Nanobody mutants against a biotin carrier domain: what each change did at the interface

The surface covered here is a mostly greasy patch built around a methionine, with a proline, a leucine and an isoleucine close by. Charged residues sit along its edges: a glutamate, a lysine and an aspartate. It belongs to the biotin carboxyl carrier protein subunit of acetyl-CoA carboxylase from the Terrabacteria group, and the binder is a nanobody. Every verdict on binding below was computed from a predicted interface, as were the structures, and nothing was measured, so whether any of these designs really binds is unknown.

Target sequence: MEIVAPLTGNVWRILVSEGDVVSAGDTLVILESMKMEINVDTVFDGTVVKILKQEGEMVQGDEPLIILD
Starting nanobody: EVQLVESGGGLVQPGGSLRLSCAASGFTVSSYLMAWFRQAPGKEREGVSGIILRVNFSYYADSVKGRFTISSDNAKNTVYLQMNSLRPEDTAVYYCARVDESELDSPYDLDGIYWGKGTLVTVSS

Co-folded model of the target and the binder:
Amino acid sequence: MEIVAPLTGNVWRILVSEGDVVSAGDTLVILESMKMEINVDTVFDGTVVKILKQEGEMVQGDEPLIILD
Amino acid sequence: EVQLVESGGGLVQPGGSLRLSCAASGFTVSSYLMAWFRQAPGKEREGVSGIILRVNFSYYADSVKGRFTISSDNAKNTVYLQMNSLRPEDTAVYYCARVDESELDSPYDLDGIYWGKGTLVTVSS
């Protein structure tokens, strides 16, 4: 399962680490876009398998950020 | 021609509610990031809420979470902002916006945004 960026922005904060267990509704990433902080929440329960981006990285909409299992 | 026409602003007492509408023409709202911004006197324009129908995603500024709801009626090509529990600090001109994400070069750049004319919301006793 991939958690993707919902819109184009800068990765401001990554709030989870690989191995973390998350529940639907948890915020995993905060993006900066249009002078706003925009939360990227998971819609899935799962375990963080891989974090694909780094803080400070610009991402495009639909770009994968995190893989859950 | 891209046009965004806001309506629904007015004078309301604290604790009241208003629903803003943004009628769009020249493009399909479901194909873009549609957003509301606001600008209070003497302040910079700030983001309030946005919706991306393609991915079923919406977001809100912390100051309005739980009080404001963004939605759309795709058949009417219209985006709404339901504003509940209004406060004096919500007083501003509210702008509807279409965001062309491909034209955004940084998180601080608003050049990829098409703006409506704005609708005034005044929250006062």

Numbering is sequential along each chain. The central methionine is target M34, and its neighbor K35 is the lysine that normally carries biotin. In the starting model, binder L33 (CDR1), F37 (framework) and Y59 (CDR2) all packed against M34. Also in CDR2, F57 sat on target P6 and I38, I52 touched L7, and R54 formed a salt bridge with D62. From CDR3, E101 hydrogen-bonded to T8, P107 and Y108 lay near E32, and V99, L110 and I113 added greasy contacts to M34. Each mutant below was made from the reference, meaning the best design up to that point.

1. The first mutant carried L104Q, a change in CDR3. It is predicted to diminish binding, so the reference stayed as it was. L104 had only brushed target S33 and M34, and Q104 kept just a light touch on M34. Nearby, binder P107 shifted toward G9, S33 and M58, losing its contact with E32 and its backbone hydrogen bond with K35. A likely reason is that a polar amide suits the neighborhood of a methionine less well than leucine does.

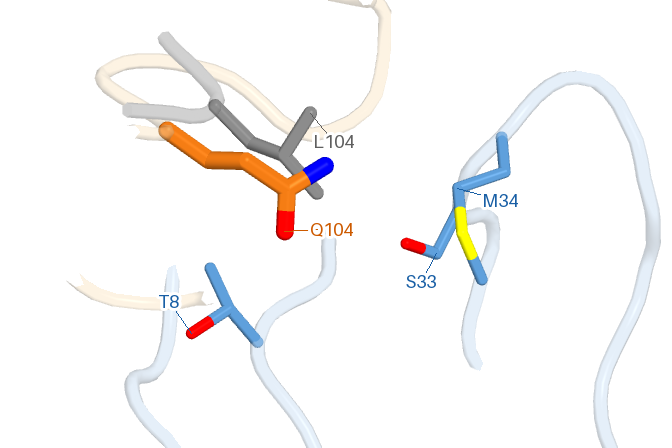
Close-up of L104Q with target residues T8, S33 and M34; the old side chain is gray, the new one orange and the target's residues blue. Here and below, any dashes link polar atoms that lie close in one sampled model; the text counts only contacts that most of the models share.

2. Next came E101L + Y108E, both in CDR3. Predicted affinity decreased, and neither change was kept. E101 had touched L7 and hydrogen-bonded to T8, at both its side chain and its backbone. L101 still packed against L7 but lost the hydrogen bonds, which a leucine side chain cannot make. E108 gave up tyrosine's contacts with target E32 and hydrogen-bonded to N10 instead. The two changes were made together, so their shares of the loss are unknown.

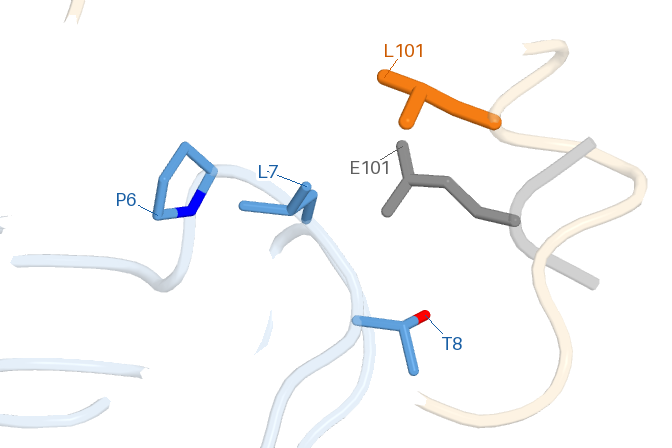
Close-up of E101L with target residues P6, L7 and T8.

3. This mutant combined L33M in CDR1 with E101K in CDR3. It is expected to reduce affinity severely, and the reference was retained. Before the changes, L33 packed against target L7 and M34, while E101 held T8. The model did not settle on a reliable placement for the mutant, so its new contacts cannot be read. The lysine reversed the charge at 101, which may have mattered, but the pair does not show which change did the harm.

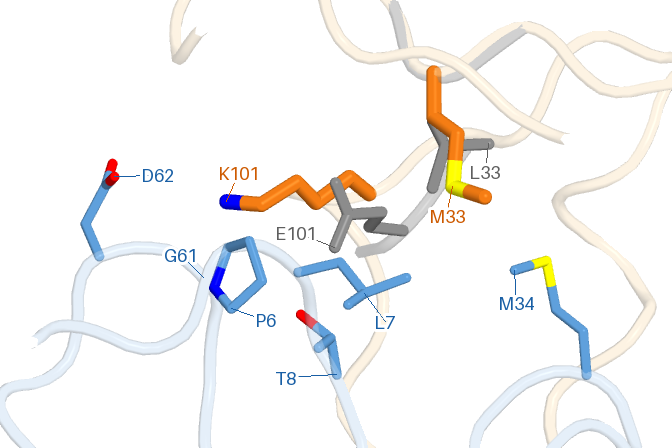
Close-up of E101K and L33M, with the mutant laid onto the earlier design's pose and target residues P6, L7, T8, M34, G61 and D62 shown.

4. R54L, in CDR2, was tried alone. It is predicted to be highly damaging, and was dropped. R54 had made a salt bridge with target D62. Leucine has no charge with which to replace it, and that is the probable reason for the drop, although the mutant's own pose was too uncertain to show what L54 did.

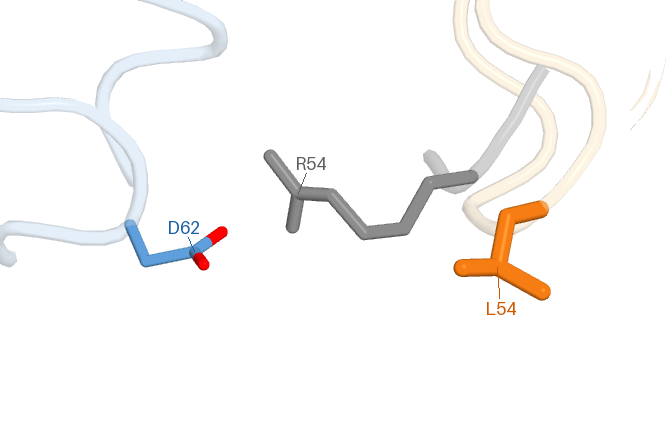
Close-up of R54L with target residue D62.

5. F57Y, also in CDR2, added a single hydroxyl to an aromatic ring. The mutant is predicted to bind less well than the reference, which therefore carried on unchanged. F57 had rested on target P6 and I38; Y57 kept P6 but lost I38, while binder I52 picked up a contact with P6. The added polar group probably fits poorly beside such greasy neighbors.

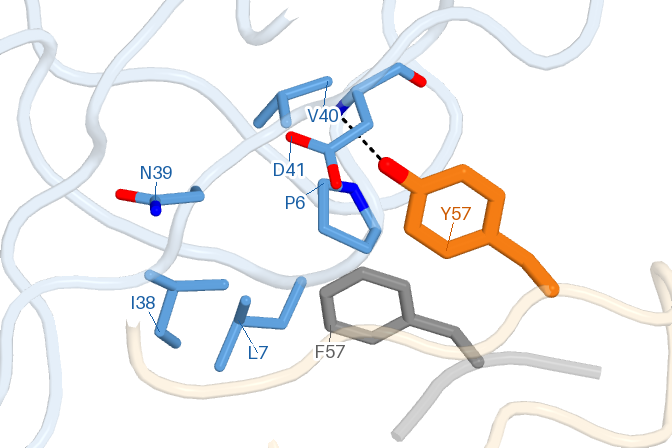
Close-up of F57Y with target residues P6, L7, I38, N39, V40 and D41.

6. At the same position, F57W exchanged the phenylalanine for a larger aromatic. A steep fall in affinity is predicted, and the change was not adopted. The contacts of F57 with P6 and I38 could not be compared with new ones, because the mutant had no trustworthy pose. Tryptophan's extra bulk may simply have been too much for the space.

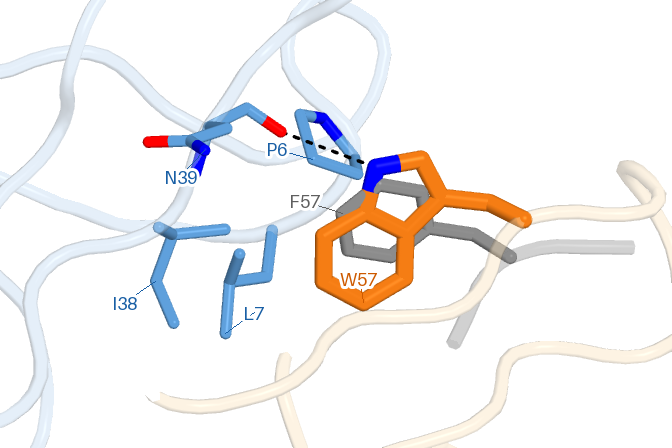
Close-up of F57W with target residues P6, L7, I38 and N39.

7. The next mutant paired L33T in CDR1 with R54Y in CDR2. It is predicted to be severely damaging, leaving the reference in place. L33 had covered target L7 and M34, and R54 had bridged to D62. No dependable pose emerged here either. Losing the positive charge opposite D62 is a plausible cause, in line with R54L, but the part played by L33T cannot be separated out.

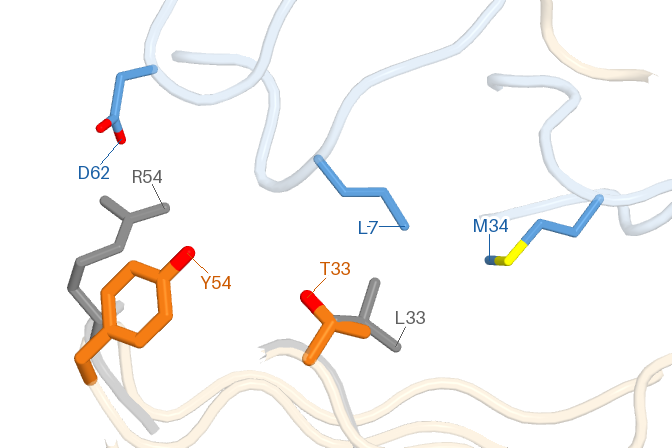
Close-up of L33T and R54Y with target residues L7, M34 and D62.

8. Y108R put a positive charge near the tip of CDR3. It is predicted to be tolerated, with affinity about level, and the reference kept its tyrosine. Y108 had packed against target E32 and hydrogen-bonded to it. R108 formed a salt bridge with E32 instead, but also lay against K35, which has the same charge. That attraction and repulsion may roughly have cancelled.

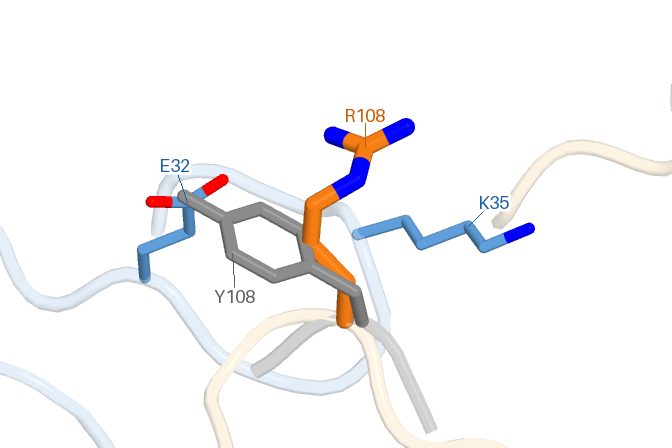
Close-up of Y108R with target residues E32 and K35.

9. R54K + D105E kept the charge at both positions, one in CDR2 and the other in CDR3. The mutant is predicted to diminish binding, and neither change went forward. K54 made no lasting contact with the target, so the salt bridge to D62 was gone. E105 lost the faint touch that D105 had on M58, and binder L33 came away from L7. Lysine's differently shaped end group may not replace arginine here, though the paired change leaves some doubt.

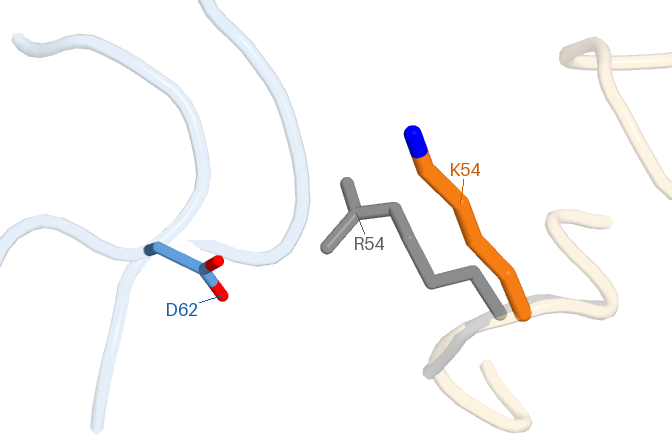
Close-up of R54K with target residue D62.

10. I52V + V99R trimmed a side chain in CDR2 and placed an arginine in CDR3. The pair is predicted to boost binding, and both changes entered the reference. V52 still packed against target L7, as I52 had. V99 had only touched M34, whereas R99 kept that contact and added hydrogen bonds to S33 and to the backbone of T8. Those new polar contacts probably helped, but the contribution of I52V was not tested separately.

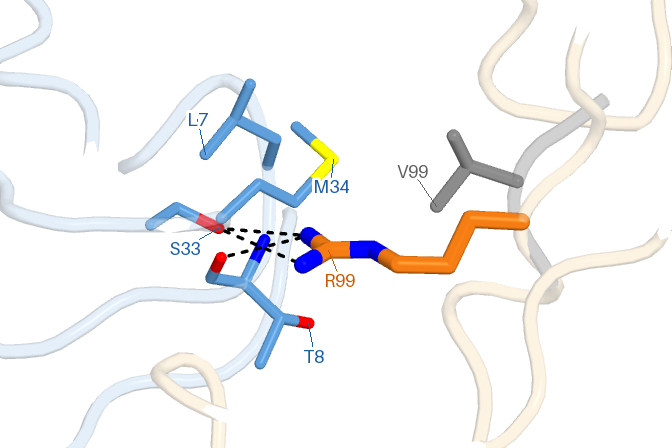
Close-up of V99R with target residues L7, T8, S33 and M34.

11. Y59L + D105M was made on the new reference. Affinity is expected to drop sharply, and both changes were discarded. Y59, in CDR2, had spanned target L7, M34, M36 and I38; L59 reached only M36 and I38. M105 brushed M58 much as D105 had, while binder P107 lost its backbone hydrogen bond with M34. The smaller, non-aromatic leucine probably covered too little of the patch, although D105M could have contributed.

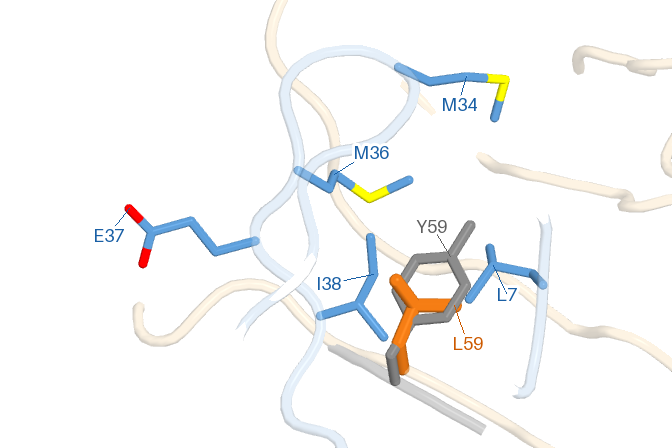
Close-up of Y59L with target residues L7, M34, M36, E37 and I38.

12. I113L moved a branch point within a greasy side chain at the end of CDR3. The mutant is predicted to be advantageous, and L113 became part of the reference. Oddly, the contacts do not say why: I113 had packed against target M34, while L113 touched it only lightly, and nearby Y59 and P107 each lost a contact as well.

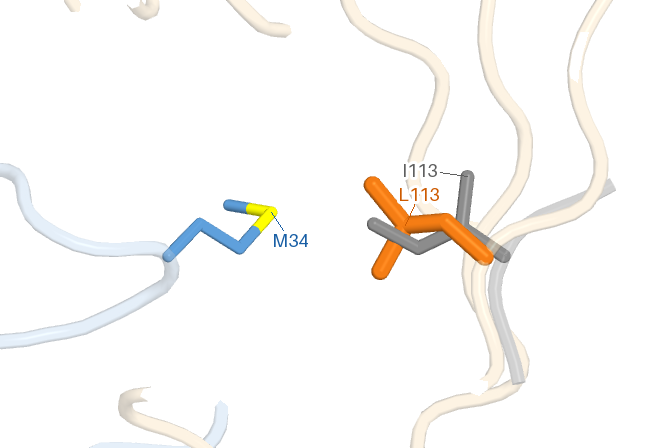
Close-up of I113L with target residue M34.

13. Y59F removed the hydroxyl from the CDR2 tyrosine. Predicted affinity was essentially unchanged, so Y59 stayed. Y59 had lain across target L7, M36 and I38, and F59 covered the same three plus M34. The ring therefore seems to matter more than the hydroxyl, which made no recorded hydrogen bond to the target.

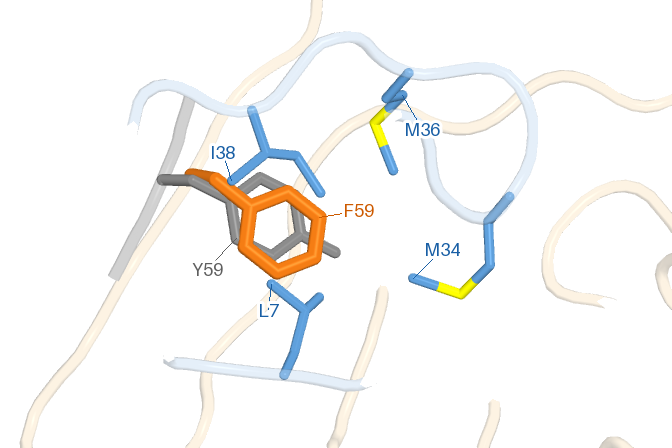
Close-up of Y59F with target residues L7, M34, M36 and I38.

14. L110Q replaced a greasy CDR3 residue with a polar one. It is predicted to weaken binding, and L110 was kept. L110 had packed against target M34 and K35, but Q110 held no steady contact with the target at all. Glutamine is a poorer partner for methionine, which probably accounts for the loss.

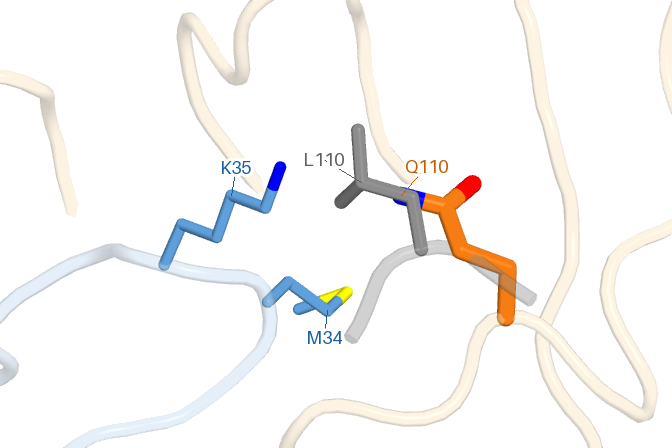
Close-up of L110Q with target residues M34 and K35.

15. D109S exchanged a charged CDR3 residue for a small neutral one. Predicted affinity increased, and S109 joined the reference. D109 had no steady contact with the target, and S109 barely grazed M34. Elsewhere, binder Y59 regained M34 and the backbone of L104 hydrogen-bonded to Q60. The gain may therefore be indirect, but these contacts do not settle its cause.

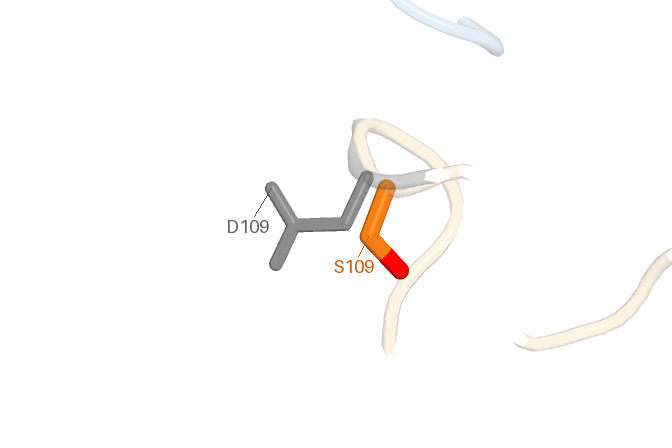
Close-up of D109S, where no target residue is close enough to be drawn.

16. P107I changed the CDR3 proline that lay against target T8, G9 and M58. The mutant is predicted to reduce affinity, and P107 remained. I107 kept those three contacts and the backbone hydrogen bond with M34, but lost the one its backbone made to S33. Binder L104 also let go of T8 and Q60, while Y108 gained N10. Proline's distinctive rigidity may help to hold this loop in place.

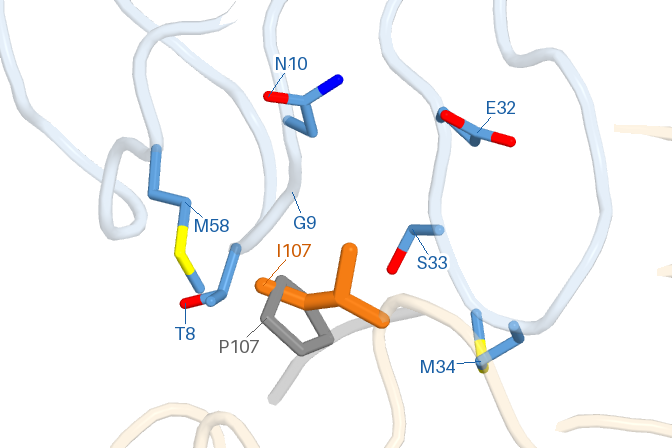
Close-up of P107I with target residues T8, G9, N10, E32, S33, M34 and M58.

The best design overall was the reference left after D109S. It carries I52V, V99R, D109S and I113L, and its predicted affinity is far above that of the starting nanobody.

Final nanobody: EVQLVESGGGLVQPGGSLRLSCAASGFTVSSYLMAWFRQAPGKEREGVSGIVLRVNFSYYADSVKGRFTISSDNAKNTVYLQMNSLRPEDTAVYYCARRDESELDSPYSLDGLYWGKGTLVTVSS

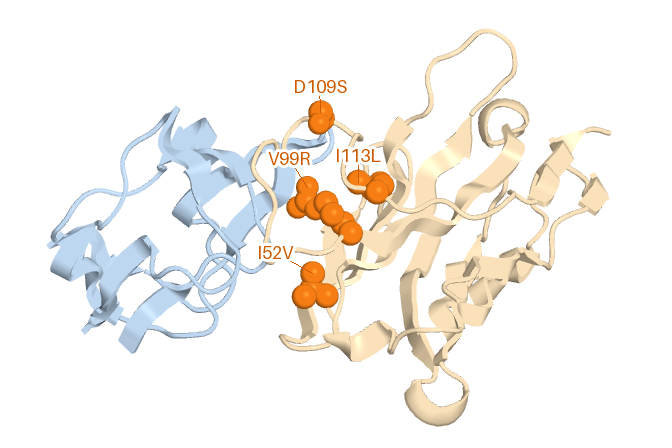
The whole final complex, with the target pale blue, the binder pale orange and the side chains that differ from the start shown as orange spheres.

What does this target want from a binder? The predictions favor a greasy, well-fitted center with a few precisely placed polar contacts around it. Opposite D62, they favor arginine at 54: leucine alone was highly damaging, and the mutants with tyrosine or lysine there also lost affinity, though each carried a second change. Over P6 and I38, phenylalanine at 57 did better than either a more polar or a bulkier aromatic. Position 59 needs a broad ring across L7, M34, M36 and I38, and either tyrosine or phenylalanine will serve.

In CDR3, leucine is favored at 104 and 110, where glutamine cost affinity, and proline is favored over isoleucine at 107. E101 is worth keeping for its hydrogen bonds to T8, and L33 for its cover of L7 and M34, but both were changed only in pairs, so that advice is tentative. Arginine at 99 looks useful for reaching T8 and S33, with the caveat that it arrived alongside I52V. Position 108 accepts tyrosine or arginine near E32. Leucine at 113 and serine at 109 are favored too, for reasons the contacts leave open.

The things to avoid are polar side chains against M34, extra bulk or a hydroxyl at 57, and the loss of the arginine facing D62.